# Mutating a minibinder against an LprI family protein

A helical tyrosine offers a broad aromatic surface at the binding site of our target, a lysozyme inhibitor LprI family protein from Erwiniaceae. Every structure and binding outcome here is computed, not measured.

Target sequence: MRVIFYSIVLFFSSNALCYEMNDYDSIEKLKSLSPNSCQDIHNDDGYLGYLSCTEKVYNDSDRLLQSKLKKFSDKIDKLEDIDISTSFKKYQDQWLKYRISKCNFIASSANKGSDAHNHLYQLCSLIENYNRIAFFDQPLPVS

Starting minibinder, 83 residues: MSRFEEFRALGRDLAREALRTGDFEPPPSLVAKARSERDAVLFMDGVEQIAREAAAAGKLTPEDERVFSRFANEFYQRFRASR

Structure prediction before any mutation:
Amino acid sequence: MRVIFYSIVLFFSSNALCYEMNDYDSIEKLKSLSPNSCQDIHNDDGYLGYLSCTEKVYNDSDRLLQSKLKKFSDKIDKLEDIDISTSFKKYQDQWLKYRISKCNFIASSANKGSDAHNHLYQLCSLIENYNRIAFFDQPLPVS
Amino acid sequence: MSRFEEFRALGRDLAREALRTGDFEPPPSLVAKARSERDAVLFMDGVEQIAREAAAAGKLTPEDERVFSRFANEFYQRFRASR
Repeated sequence: MRVIFYSIVLFFSSNALCYEMNDYDSIEKLKSLSPNSCQDIHNDDGYLGYLSCTEKVYNDSDRLLQSKLKKFSDKIDKLEDIDISTSFKKYQDQWLKYRISKCNFIASSANKGSDAHNHLYQLCSLIENYNRIAFFDQPLPVS
Repeated sequence: MSRFEEFRALGRDLAREALRTGDFEPPPSLVAKARSERDAVLFMDGVEQIAREAAAAGKLTPEDERVFSRFANEFYQRFRASR
């Protein structure tokens, strides 16, 4: 069987494209990911501080993602190729559906409507957002 | 059993014990199992399930509600102190 993971790597940098939920399981680690999102939250704010910091990082990651998406889309549009632009729009739509589906699945380990459910959804989503941002920061994969 | 379900189940069990005995203190062995703030989140999900069930059954006093509403911070602070 040929090693297929070189097809999966997608020709991007190998060392900055893999954020994982388990690595951001504390206020300190969330701050290391997003230094400006929850500066007013401290380690001794405890469980509620961790939930609040997660939400702030999630909201900021979504704003950053939208900014990066716009810049990337503008680059795609400058190629003046309708097939490439249409393909990217579909790719981004499928990515959003993937994020929602994955993070609902991850959150389903907690009771629906609970703080834990919302937290797991937000933590999963912010991790996916940072991975997508890293993809948008790479050189255009088409030309 | 997934780690998420493991901590939820432990939260349920401890909350049932606390309602029966009035003792709120998490055992040291539970604190030692937790590896992250996320484990505390899942543990508290289980605690809140039992509190909601007891409230719906009319078995939860206002004092019990106050105990459960602060329990996560006490567990979390002991977890952080043990690191």

That tyrosine is target Y47. In the starting model it meets V41 and M44 from binder helix 3 and Y76 from binder helix 4. Each mutant is made from, and compared with, the best design so far, called the template.

## 1. R38L/N73S

Suppose we swap in R38L/N73S. Is that an upgrade for binding?

Prediction: No, a downgrade. Binder R38, on helix 3, hydrogen-bonds to target N22 and rests against target L120, while binder N73, on helix 4, only grazes target Y47. The mutant cannot be placed reliably on the target. Leucine cannot make arginine's hydrogen bond, but either mutation could be responsible.

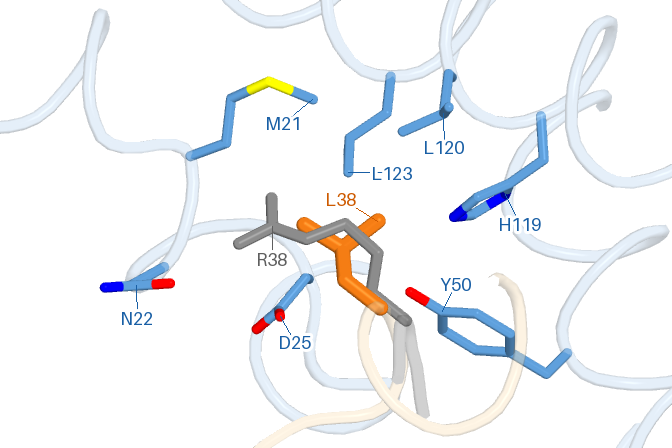
R38L, with the old side chain in gray, the new one in orange, and target residues including N22 and L120 in blue. Each close-up shows one of several predicted models, with close polar atoms joined by dashes; only those that persist from model to model count as bonds in the text.

## 2. M44V

If we make M44V, do we lose affinity?

Prediction: Yes, modelled affinity falls. Binder M44 lies against target Y47, and with valine no dependable binding pose emerges. A short, branched side chain probably cannot reach across the ring as flexible methionine does.

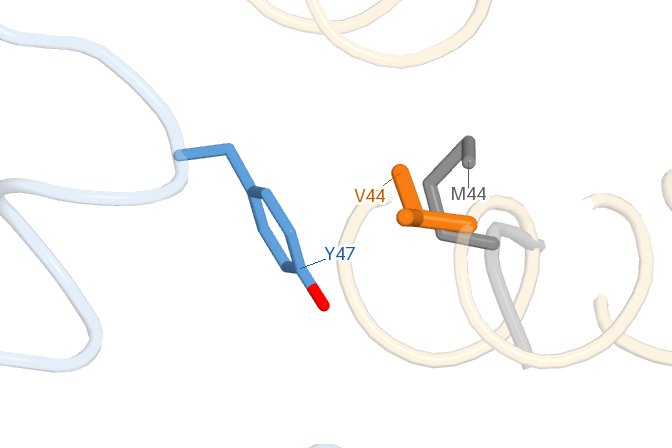
M44V beside target Y47.

## 3. Q77R/R80Q

Does Q77R/R80Q favor or disfavor binding?

Prediction: It favors binding, and the mutant becomes the template. On binder helix 4, Q77 only brushes target D44, whereas R77 packs against it and hydrogen-bonds to its backbone. Binder R80 skims target S26 and N43, whereas Q80 rests on S26 and bonds to the target's D25 backbone.

Elsewhere, binder E37 gains hydrogen bonds to target Y50 and H119 but loses its backbone bond to target D25, and binder R8 loses its bond to target N111. Arginine's reach and charge plausibly suit the acidic patch around target D44, though this pair alone cannot apportion the credit.

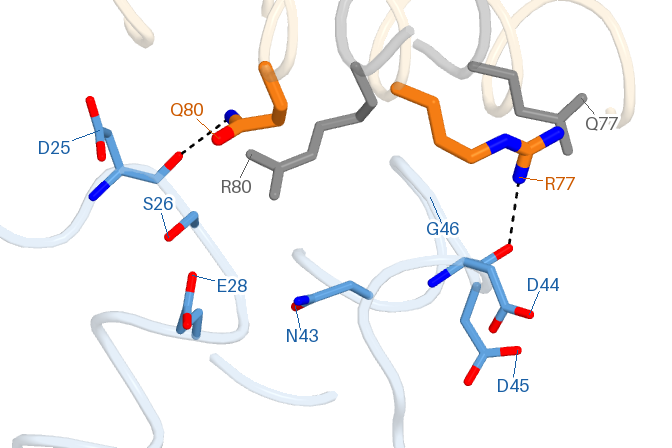
Q77R/R80Q with target residues including D25, S26, N43 and D44.

## 4. V41I

What happens to binding if we go with V41I?

Prediction: Binding gets weaker. Binder V41 now nestles against target A116, H119 and L120. Isoleucine keeps these neighbors and adds target Y47, so the contacts alone do not explain the decline. The extra methyl group may strain an already snug fit.

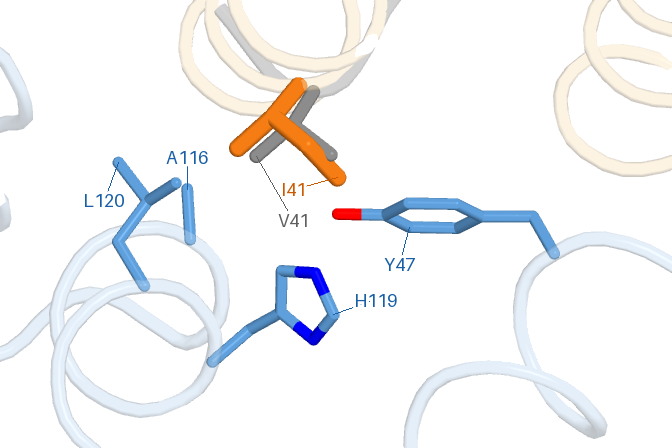
V41I among target Y47, A116, H119 and L120.

## 5. R38V

Does the R38V mutant enhance binding?

Prediction: No, it greatly reduces binding. In this template binder R38 only grazes target I106 and S109, yet valine leaves the complex without a trustworthy pose. Such light contacts do not account for so large a loss; arginine's length or charge may matter.

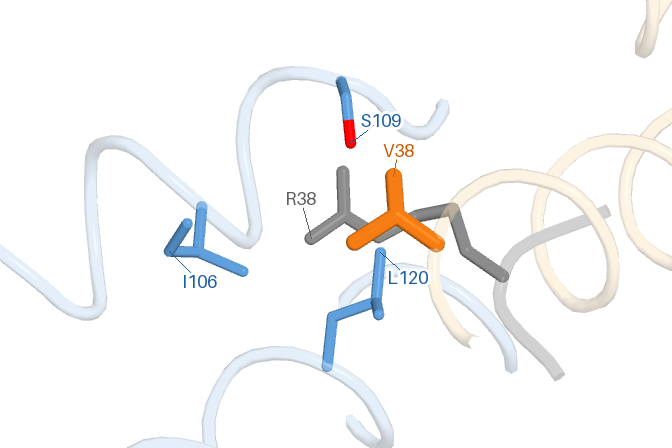
R38V near target I106, S109 and L120.

## 6. R77T

Suppose R77T goes in. Would binding be upgraded?

Prediction: No, it would be downgraded. Binder R77 packs against target D44 and bonds to its backbone, while threonine makes no lasting target contact. The bond from binder E37 to target H119 also disappears. Threonine is polar but probably too short, which supports a role for R77 in mutant 3.

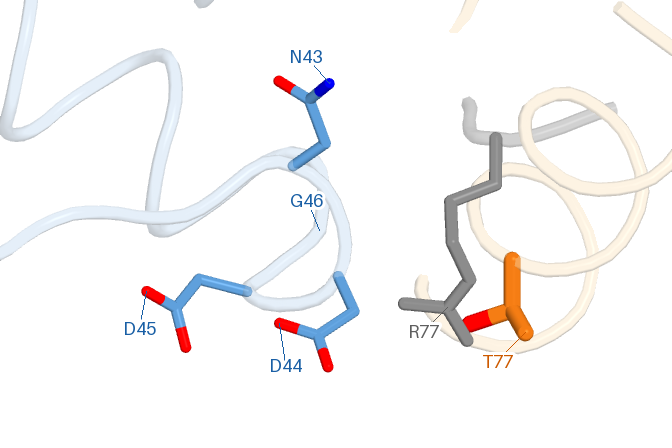
R77T facing target N43, D44, D45 and G46.

## 7. F4L/R77S

Do we give up affinity by making F4L/R77S?

Prediction: Yes, computed affinity drops. On binder helix 1, F4 leans on target S109, which leucine scarcely reaches. Binder S77 loses hold of target D44, and binder N73 and Q80 lose bonds to the backbones of target L48 and D25, respectively. The resemblance to R77T suggests that removing arginine could suffice, but the effect of F4L is not isolated.

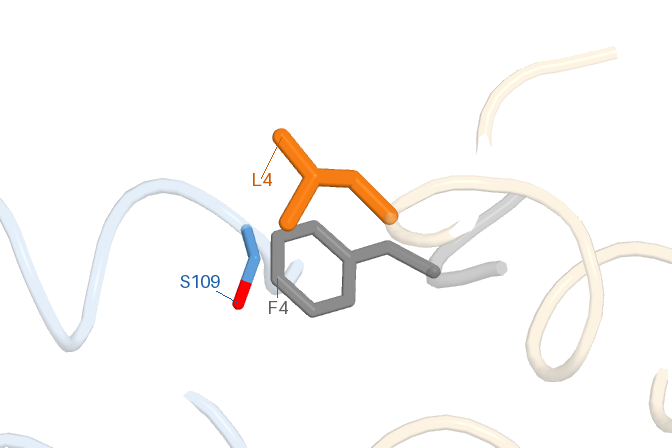
F4L beside target S109.

## 8. D45A

Is D45A favorable or unfavorable for binding?

Prediction: It is strongly unfavorable. Binder D45, on helix 3, sits against target A110, N111 and A116, hydrogen-bonding to target S114 and to both the backbone and side chain of N111. The mutant has no credible pose. Alanine's methyl group cannot accept hydrogen bonds, so an anchor on this target loop is probably lost.

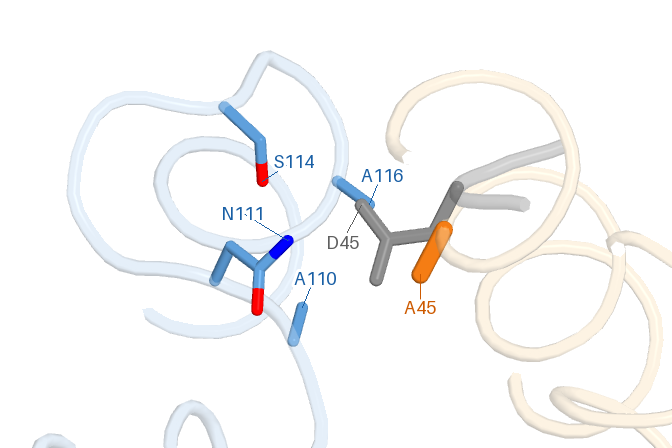
D45A with target A110, N111, S114 and A116.

## 9. V41Q/Y76N

What becomes of binding with V41Q/Y76N?

Prediction: It gets much weaker. Binder V41 fits against target A116, H119 and L120, while binder Y76 lies against target Y47 and Y50 and bonds to the target's D25 backbone. The mutant's placement is uncertain. Both mutations put polar amides where nonpolar or aromatic surface provides packing, and either or both may do the damage.

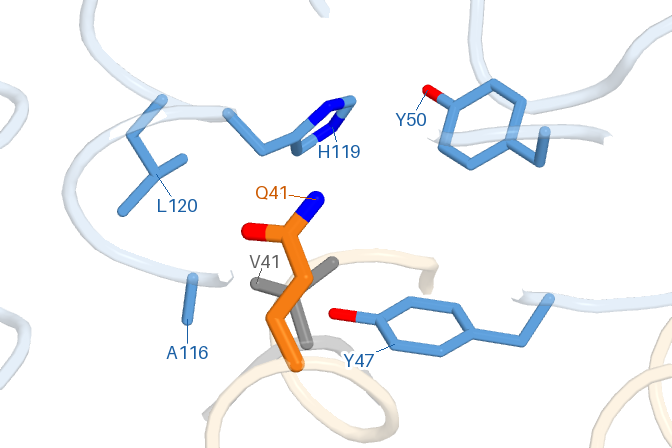
V41Q among target Y47, Y50, A116, H119 and L120.

## 10. F4A

Does F4A strengthen binding to the target?

Prediction: Yes, by a large margin, and F4A joins the template. Binder F4 rests on target S109, whereas alanine hardly touches it, and binder R38 gains a hydrogen bond to that serine. Removing the ring may give arginine room to settle there. Leucine also loosens this contact in mutant 7, but R77S could mask any benefit.

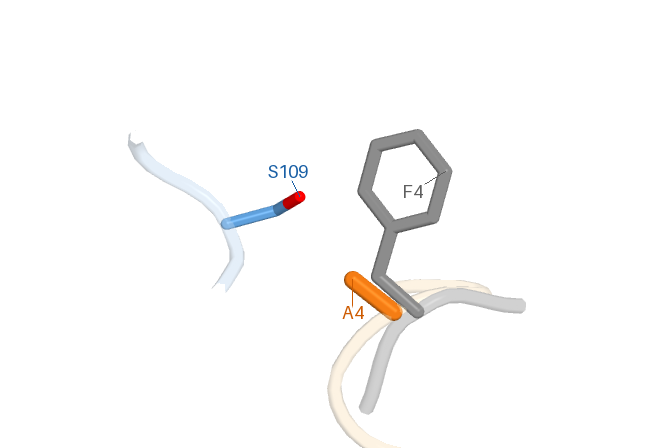
F4A next to target S109.

## 11. R38Y

Suppose we substitute R38Y. Is that a step up for binding?

Prediction: No, a step down. Binder R38 now hydrogen-bonds to target S109 and the backbone of target I106. Tyrosine makes both bonds and adds packing against those residues and target L120, so the contacts leave the result unexplained. Arginine's charge or flexibility may count for more than the added surface.

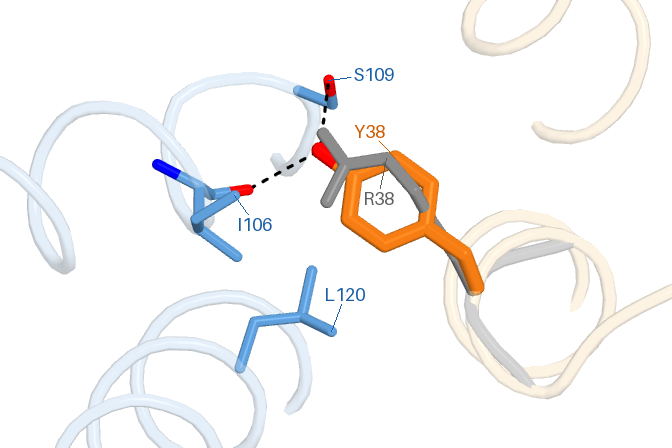
R38Y with target I106, S109 and L120.

## 12. R38D/L42Y

If we introduce R38D/L42Y, does affinity suffer?

Prediction: Yes, expected affinity falls steeply. Binder R38 bonds to target I106 and S109, and its helix 3 neighbor L42 packs against target S109 and A110. No reliable pose is found for the mutant. Aspartate shortens one side chain and reverses its charge, while tyrosine may crowd the target loop; their effects cannot be separated.

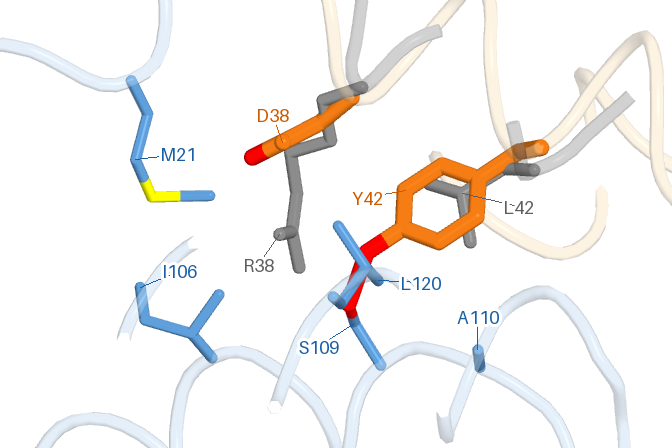
R38D/L42Y with target residues including I106, S109 and A110.

## 13. L42M/Y76R

Does L42M/Y76R work for or against binding?

Prediction: It works heavily against binding. Binder L42 sits on target S109 and A110, but methionine only skims the nearby surface. Binder R76 retains tyrosine's contacts with target G46 and Y47 and adds a bond to the target's D45 backbone, yet loses target Y50. Binder E37 and R38 also lose hydrogen bonds. Two flexible replacements may seat the binder less well, though neither can be singled out.

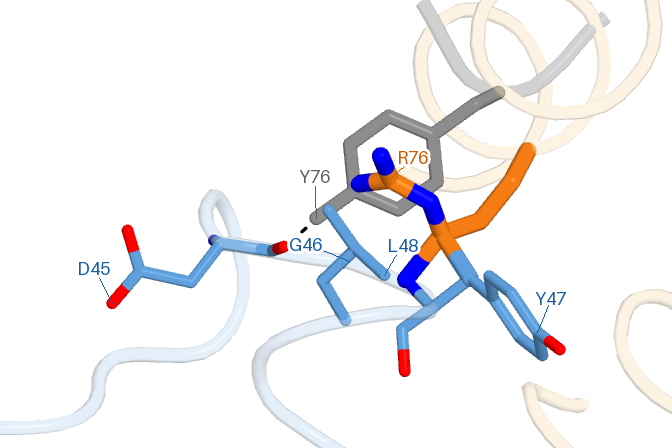
Y76R near target D45, G46, Y47 and L48, with the old binder laid onto the new pose.

## 14. V41W/R83N

How does binding respond to V41W/R83N?

Prediction: It weakens sharply. Binder V41 contacts target A116, H119 and L120, and the binder's terminal R83 forms a salt bridge with target D25, despite sitting near the like-charged target K29. The mutant cannot be positioned with confidence. Tryptophan is probably too large, and asparagine cannot form the salt bridge, so both may contribute.

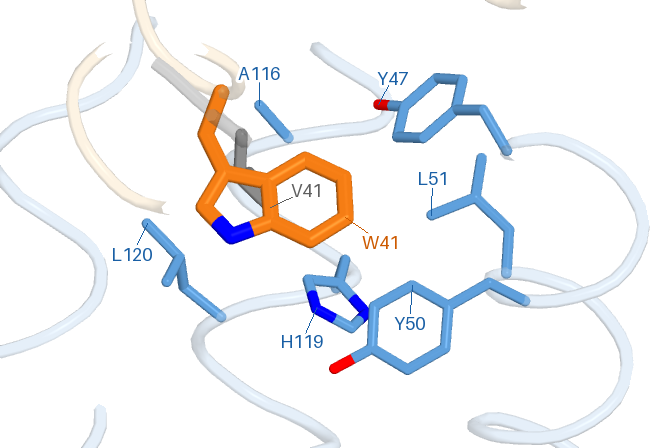
V41W among target residues including Y47, A116, H119 and L120.

## 15. Y76V

Is binding enhanced in the Y76V mutant?

Prediction: No, it is greatly reduced. Binder Y76 spans target G46, Y47 and Y50, of which valine reaches only Y47. Binder Q80 also loses its bond to the target's D25 backbone. Hydrophobicity alone seems insufficient here, and the ring's breadth probably matters.

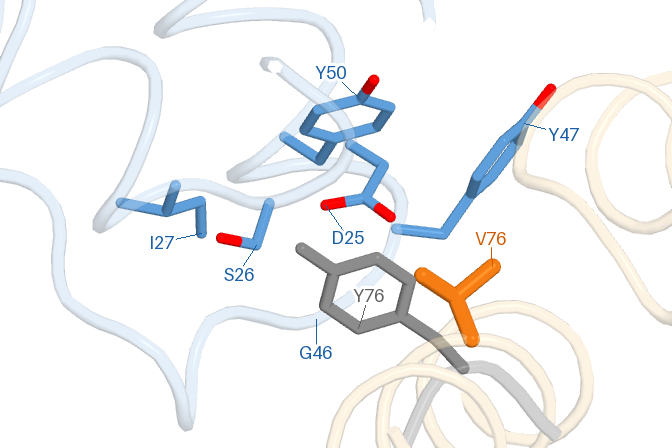
Y76V with target residues including G46, Y47 and Y50.

## 16. D45T

Suppose D45T is swapped in. Does that upgrade binding?

Prediction: No, it is a major downgrade. Binder D45 hydrogen-bonds to target N111 and S114, and threonine, like alanine, yields no convincing pose. A lone hydroxyl on a branched side chain apparently cannot replace a carboxylate, whose two oxygens accept several bonds at once.

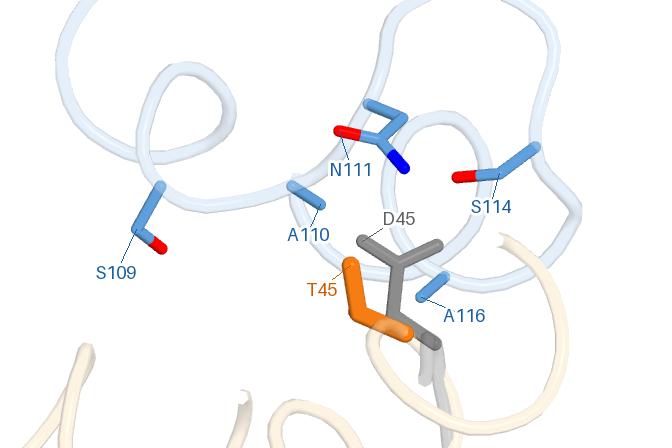
D45T beside target S109, A110, N111, S114 and A116.

## 17. E37L

If we make E37L, is affinity lost?

Prediction: No, modelled affinity is roughly kept, and the template retains E37. On binder helix 3, leucine preserves glutamate's packing against target D25 and Y50 but drops the hydrogen bonds to target Y50 and H119. Binder Q80 also slips off target S26. Perhaps the lost bonds only just repay the cost of holding a negative charge near target D25.

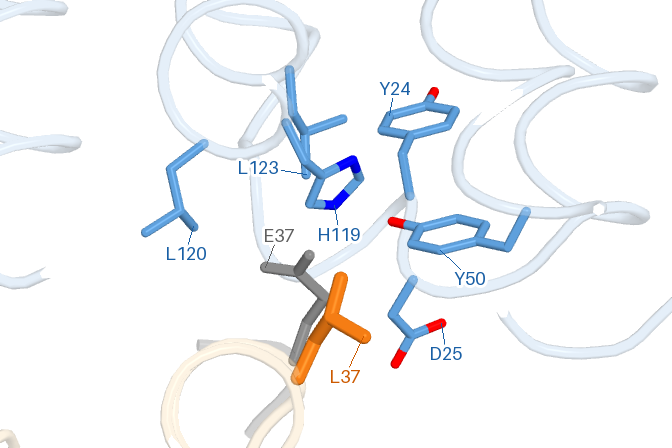
E37L with target residues including D25, Y50 and H119.

## 18. A40V

Would A40V favor or disfavor binding?

Prediction: It strongly favors binding and is carried into the template. Binder A40, on helix 3, has no persistent target contact, whereas valine reaches target Y47. Binder Y76 also gains packing against target I27. The two added methyl groups probably fill a gap beside the target's tyrosine ring.

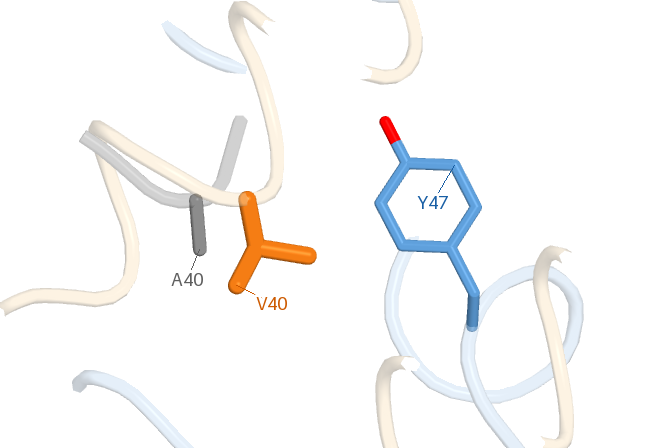
A40V beside target Y47.

## 19. F7M

What happens to binding with F7M?

Prediction: It is roughly unchanged, and the template keeps F7. Neither phenylalanine nor methionine at this binder helix 1 position holds a contact with the target, so exchanging these hydrophobic residues probably leaves the interface undisturbed.

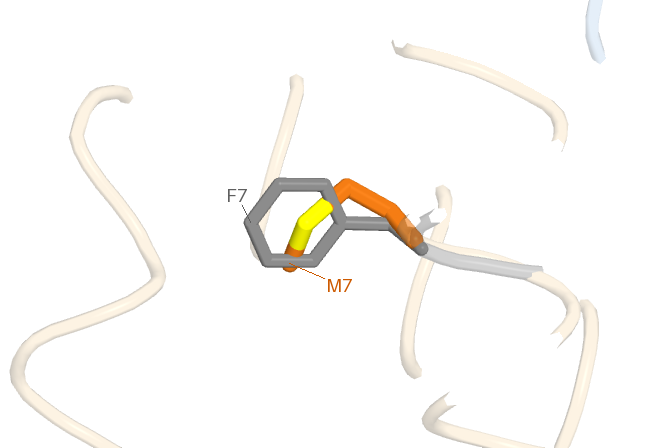
F7M, with no target residue close enough to be drawn.

## What the target wants from a binder

The best design overall is mutant 18, which carries F4A/A40V/Q77R/R80Q. It is predicted to bind far better than the start, with a confidently modelled interface.

Final sequence: MSRAEEFRALGRDLAREALRTGDFEPPPSLVAKARSERDVVLFMDGVEQIAREAAAAGKLTPEDERVFSRFANEFYRRFQASR

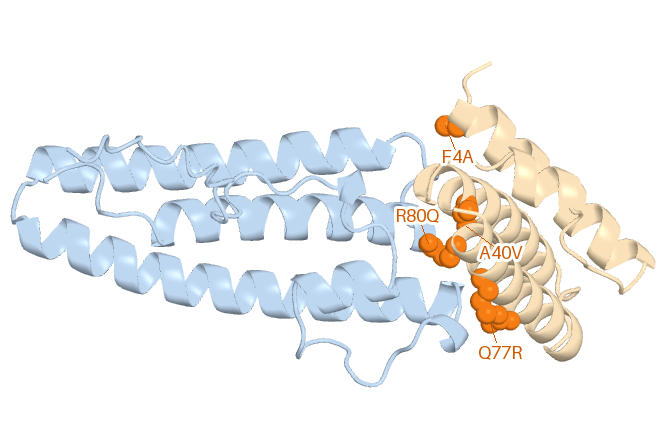
The whole final complex, with the target in pale blue, the binder in pale orange, and side chains that differ from the start as orange spheres.

The predictions favor surrounding target Y47 with well-fitted hydrophobic surface: valine at binder position 40, methionine at 44 and a broad aromatic ring at 76. Nearby, the target's A116, H119 and L120 patch prefers compact valine at binder position 41, where even isoleucine fares worse.

The favored polar anchors are binder D45, whose carboxylate engages target N111 and S114, and the long, positive binder R38 and R77, which reach target I106 and S109 on one side and target D44 on the other. Small alanine is preferred to phenylalanine at binder position 4. Binder L42, Q80 and R83 also make contacts, though none is tested alone, while binder positions 7 and 37 tolerate the replacements tried.

The predictions argue against shortening binder R38, M44, Y76 or R77, removing the carboxylate of binder D45, or enlarging binder V41. Extra contact is no guarantee of a gain: added bulk helps at binder position 40, where there appears to be room, but V41I and R38Y both touch more of the target and are predicted to bind less well.